The target is the urease accessory protein UreE, from Bacillaceae.

Target sequence: MIVEQIVTNIEKMGKEEIEKRHIEKVYLESTHLVKRIQRVTTDHGKEIGIRLKDPRDLVAGDVLHMDDKSLIIIDVLSDDLLVIQPRSLKEMGTIAHQLGNRHLPAQFEENDMLVQYDYLVEELLQGLQIPYKHEDRKVKQAFRHIGHSHE

Starting minibinder: QEELSEEEEEEEFAEFYSDFEFAAELYEEDLENGKSEEEFEEELDEEFLRRFRRFYRRYPRYFRRFPRRFLRRVRRRLQ

Every structure and outcome here is a computer prediction, and none has been checked by experiment.

What does p.Ser18Asn do in the binder's first helix? It is predicted to be harmless, leaving affinity about level. Ser18 has no steady contact with the target, and the longer asparagine only grazes the target's Arg39, apparently too little to matter. The starting design remains the incumbent, the best so far.

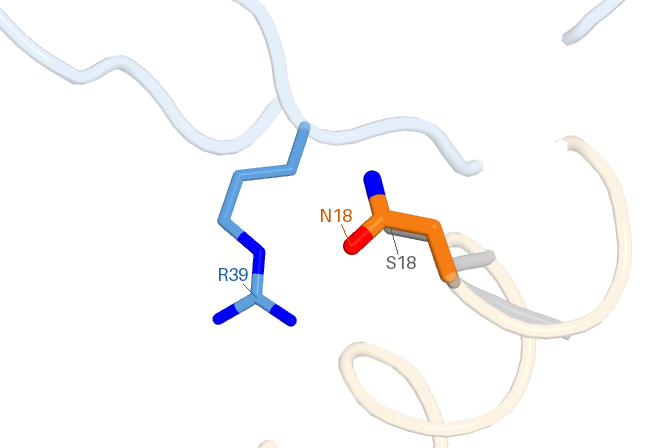
The p.Ser18Asn edit beside the target's Arg39, with the old side chain gray, the new one orange and target residues blue. The close-ups each come from a single predicted structure, whose polar contacts are dashed; the text goes by what most predictions agree on, which may be fewer bonds.

How does p.Asp19His fare, one position along? Predicted affinity decreases sharply. The binder's Asp19 forms a salt bridge with the target's Lys35 and rests against its Gln38. With histidine, the binder has no reliable placement at all, plausibly because a bulky, mostly neutral ring cannot stand in for a small negative charge.

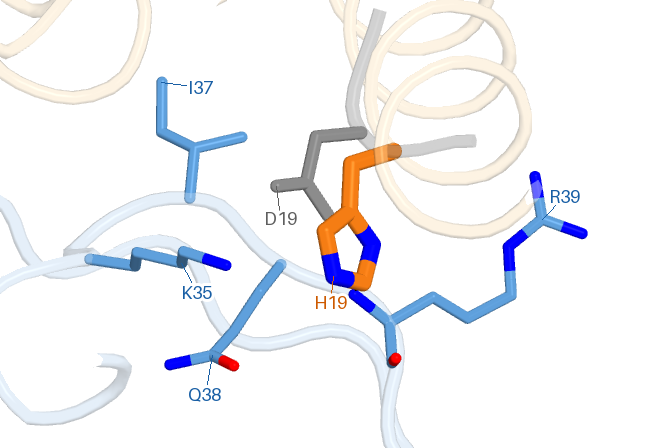
The p.Asp19His edit with the target's Lys35, Ile37, Gln38 and Arg39.

Further down that helix, what comes of p.Leu26Val? The variant is predicted to bind more weakly. Both side chains lie against the target's Arg51, and the variant even adds contacts elsewhere, including hydrogen bonds to the target's backbone at Arg36 and Arg39. The contacts therefore don't explain the loss, though valine is generally less comfortable in a helix than leucine.

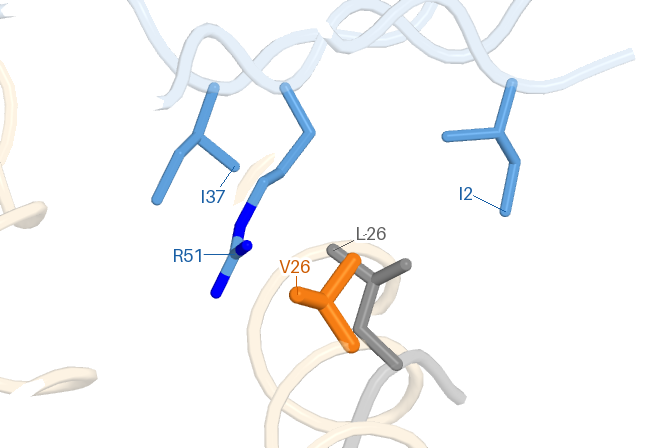
The p.Leu26Val edit with the target's Ile2, Ile37 and Arg51.

What happens with p.Phe22Gln, also in the first helix? It comes out far behind in the prediction. The binder's Phe22 lies across the target's strands, touching Ile37, Gln38, Arg39 and Gly49. Glutamine leaves the binding mode uncertain, which suggests that a flexible polar side chain cannot replace the ring's broad, water-avoiding face.

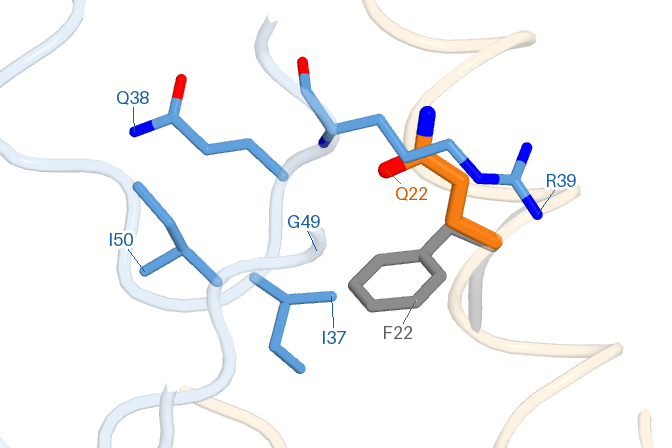
The p.Phe22Gln edit, with the designs superimposed, and the target's Ile37, Gln38, Arg39, Gly49 and Ile50.

What about p.Glu15Tyr in the first helix together with p.Arg75Leu in the fifth? Predicted affinity increases, and this becomes the incumbent. The binder's Glu15 hydrogen bonds to the target's His32, whereas Tyr15 packs against it, as aromatic rings readily do. The binder's Glu12 now supplies a hydrogen bond to that histidine, while its Asp19 bonds to the backbone of the target's Arg39 and its Glu21 pairs with that arginine's charge. Position 75 has no steady target contact before or after. That makes tyrosine the likelier contributor, but neither edit is tried alone.

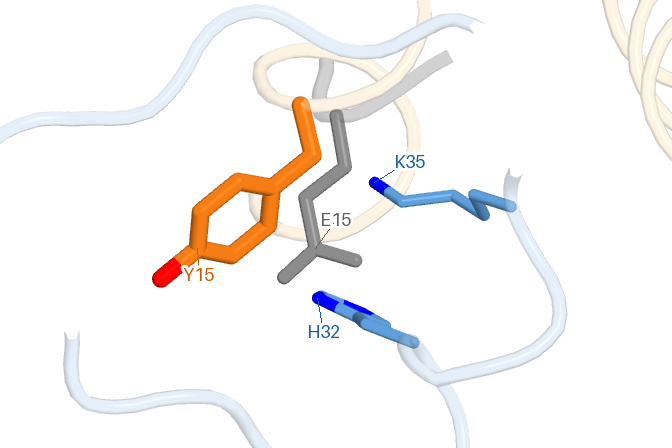
The p.Glu15Tyr edit with the target's His32 and Lys35.

How does the new incumbent respond to p.Phe22Glu with p.Glu46Gln, in the third helix? The pair is predicted to be very harmful. The binder's Phe22, which now also reaches the target's Ile2 and Ile50, gives way to a charge, and its Glu46, which touches the target's His150, becomes neutral. No convincing complex emerges. Putting a carboxylate on a largely nonpolar patch is the obvious suspect, although the two effects can't be separated.

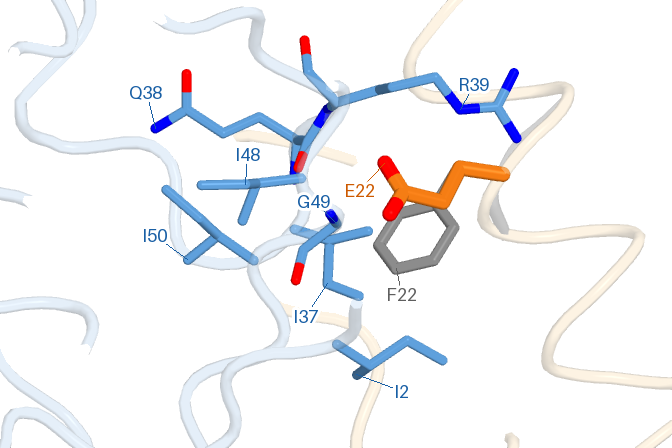
The p.Phe22Glu edit, with the designs superimposed, and target residues including Ile2, Ile37, Arg39 and Ile50.

What follows from the neighboring edits p.Ser18Asp and p.Asp19Glu? The variant is predicted to bind far more weakly, with no dependable pose. In the incumbent, Ser18 skims the target's Arg39, while Asp19 engages its Lys35, Gln38 and Arg39 backbone. Glutamate keeps the charge but may overshoot those partners, or the added aspartate may crowd an already acidic helix. Either way, more negative charge is not automatically useful against this basic surface.

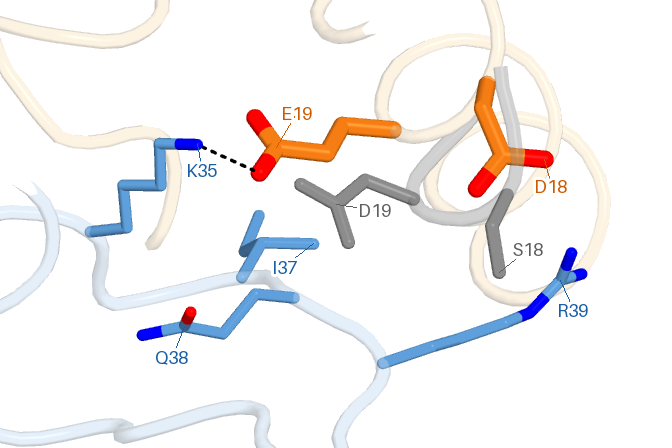
The p.Ser18Asp and p.Asp19Glu edits with the target's Lys35, Ile37, Gln38 and Arg39.

What does p.Ser18Asn do in a binder that carries Tyr15 and Leu75? This time it is predicted to be helpful, and it joins the incumbent. Where serine only brushes the target's Arg39, asparagine settles against it and hydrogen bonds to both its side chain and its backbone. An amide suits that job because it can both donate and accept. Since the same edit made no difference in the first round, the intervening pair of edits probably positions the helix so that these bonds can form.

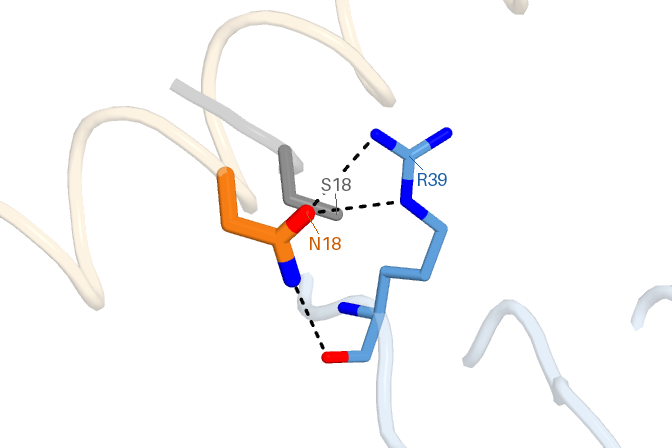
The p.Ser18Asn edit beside the target's Arg39.

Where does p.Asp19Ser leave the design? It falls far behind in the prediction. Serine preserves the contact with the target's Gln38 and the bond to its Arg39 backbone, but loses the salt bridge to its Lys35. The binder's Arg51 also comes away from that lysine, and a new hydrogen bond from the binder's Tyr15 to the target's Gln38 doesn't compensate. Taken with the earlier rounds, this points to a need for a precisely placed negative charge.

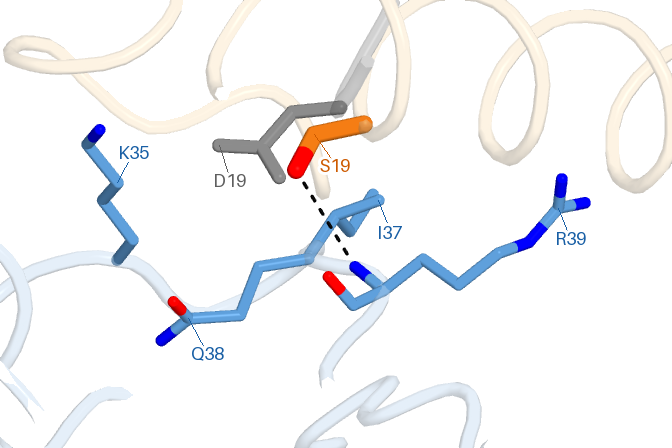
The p.Asp19Ser edit with the target's Lys35, Ile37, Gln38 and Arg39.

What is the effect of p.Phe22Asn? Predicted affinity decreases steeply. The binder adopts a different pose, with Asn22 against the target's Lys35 and Ile37 and hydrogen bonded to its Arg36 backbone. The small amide finds partners, but it no longer covers the patch under Phe22, so the ring seems to fix where the whole binder sits.

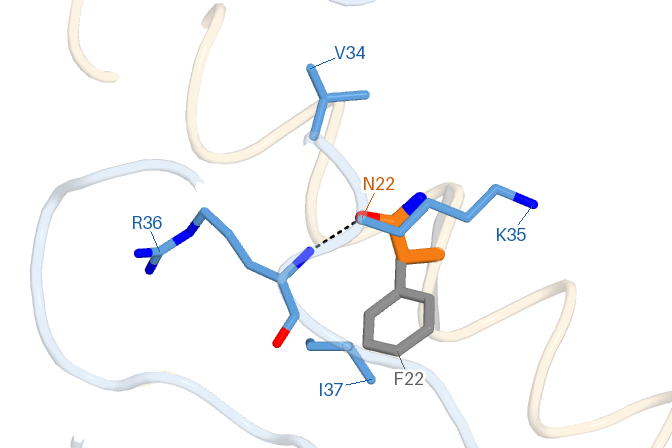
The p.Phe22Asn edit, with the designs superimposed, and the target's Val34, Lys35, Arg36 and Ile37.

What does p.Asp45Trp bring to the loop before the binder's third helix? It is predicted to be highly harmful. The binder's Asp45 sits against the target's Arg36, and with tryptophan no trustworthy pose is found. The large ring may not fit, and it also removes a negative charge from beside a positive one.

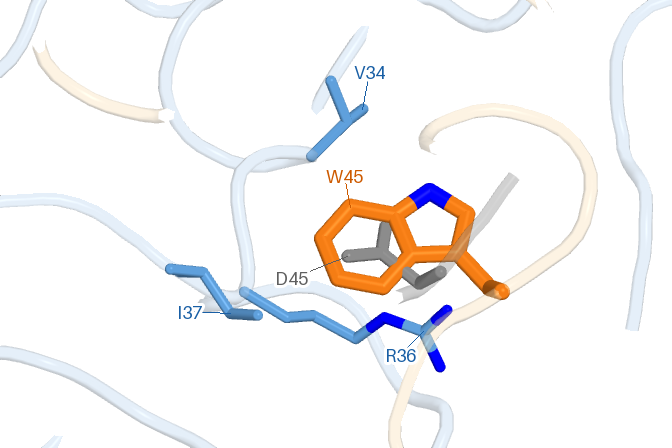
The p.Asp45Trp edit with the target's Val34, Arg36 and Ile37.

How do p.Phe22Met and p.Glu47Leu work out together? The binder is predicted to bind much more weakly, and its placement becomes uncertain. Methionine is nonpolar but lacks the flat face of Phe22. Leucine removes the charge of the binder's Glu47, which lies against the target's Val34 and Lys35. Either could be responsible, so this round doesn't show how methionine would do alone.

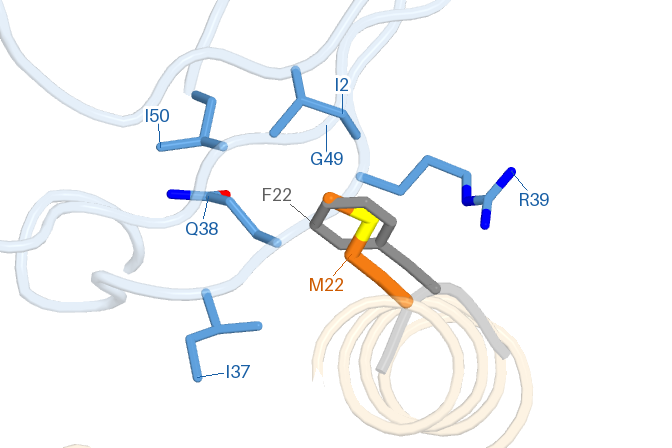
The p.Phe22Met edit with the target's Ile2, Ile37, Gln38, Arg39, Gly49 and Ile50.

What if two glutamates are shortened, through p.Glu12Asp and p.Glu47Asp? There is a large decrease in predicted affinity. The pose shifts, the binder's position 12 loses its hydrogen bond to the target's His32, and its position 47 keeps only a glancing contact with the target's Val34 and Lys35. The charges are unchanged, so reach probably matters at one or both sites.

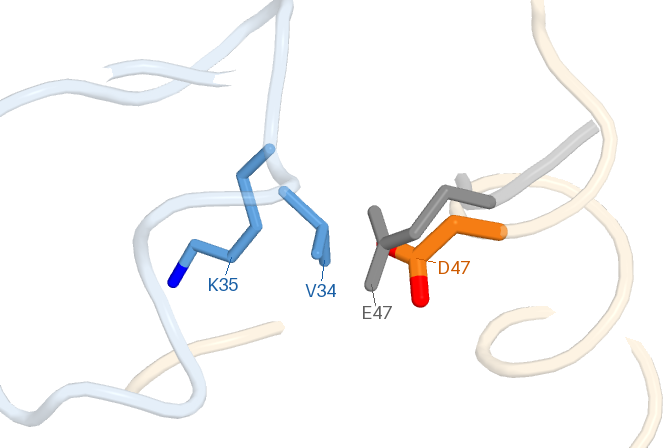
The p.Glu47Asp edit with the target's Val34 and Lys35.

What results from the loop edit p.Leu44Ala? It trails far behind in the prediction. The binder's Leu44 makes only faint contact with the target's Ile37, and alanine has no steady contact. Yet the pose shifts, separating the binder's Phe22 from the target's Ile50 and its Asp45 from the target's Arg36. Leucine may mainly brace the binder, holding other side chains in place.

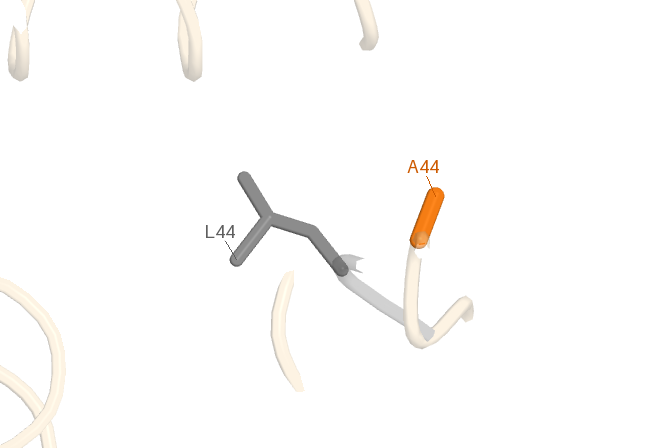
The p.Leu44Ala edit, with the designs superimposed and no target residue near enough to draw.

And p.Phe48Ala, in the third helix? Predicted affinity drops heavily. The binder's Phe48 rests on the target's Ile37, a natural nonpolar pairing. Alanine loses that contact and the binder docks differently, suggesting that this ring helps Phe22 hold the orientation.

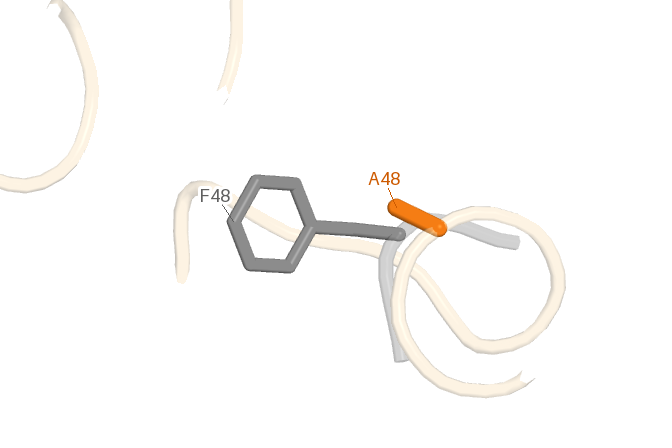
The p.Phe48Ala edit, with the designs superimposed and no target residue near enough to draw.

How does the combination of p.Asn18Tyr and p.Asp30Glu perform? It is predicted to be very harmful. The binder's Tyr18 still lies against the target's Arg39, but trades asparagine's hydrogen bonds for one to the target's Glu47. The binder's Glu30 keeps the salt bridge to the target's Arg51 but comes close to the target's Glu4, a like charge. The binder's Phe22 also loses touch with the target's Ile2. Lost bonds and repulsion may both contribute.

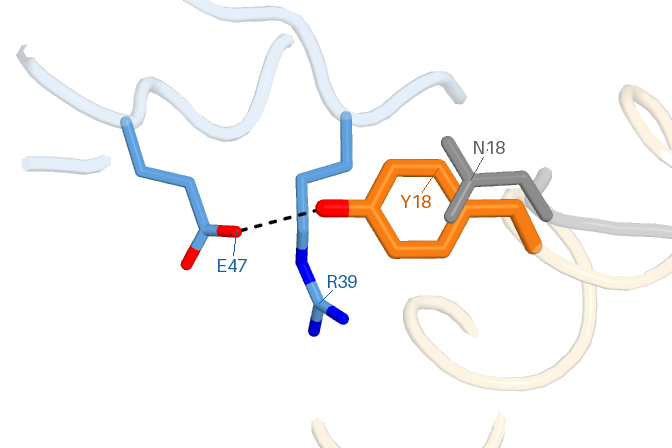
The p.Asn18Tyr edit with the target's Arg39 and Glu47.

The best design overall carries p.Glu15Tyr, p.Ser18Asn and p.Arg75Leu. It has a confidently modelled interface and is predicted to bind far more tightly than the starting design.

Final sequence: QEELSEEEEEEEFAYFYNDFEFAAELYEEDLENGKSEEEFEEELDEEFLRRFRRFYRRYPRYFRRFPRRFLRRVLRRLQ

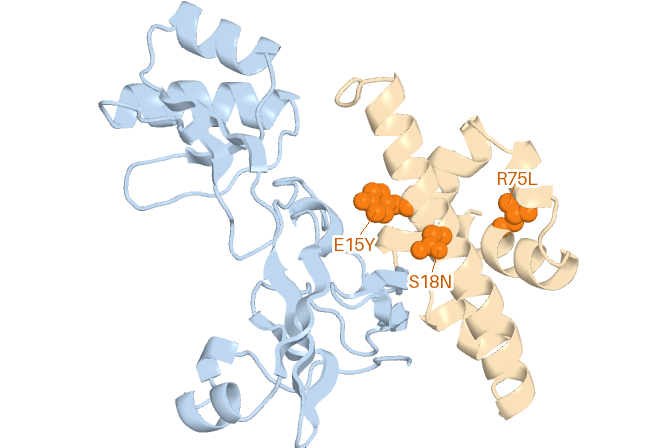
The final complex, with the target pale blue, the binder pale orange and side chains that differ from the start as orange spheres.

For this target, the predictions favor a nonpolar center surrounded by carefully placed polar groups. The binder's Phe22 covers the target's strands around Ile37 and Gly49, with the binder's Phe48 alongside and Leu44 apparently supporting the arrangement. The binder's Asp19 supplies a short acidic partner for the target's Lys35, and its Asn18 bonds to the target's Arg39, a predicted gain seen only with Tyr15 and Leu75 present. Around the edge, the binder's Tyr15 and Glu12 meet the target's His32, and its Glu21 and Glu25 pair with the target's Arg39. The binder's Leu26, Asp30 and Glu43 attend the target's Arg51, while its Asp45 and Glu47 sit along the target's loop from Val34 to Arg36.

The predictions disfavor polar replacements for the binder's Phe22, loss of the charge at 19, smaller side chains at 26, 44 or 48, and tryptophan at 45. They also call for caution in swapping aspartate and glutamate: every variant with such a swap falls far behind, though each carries a second edit.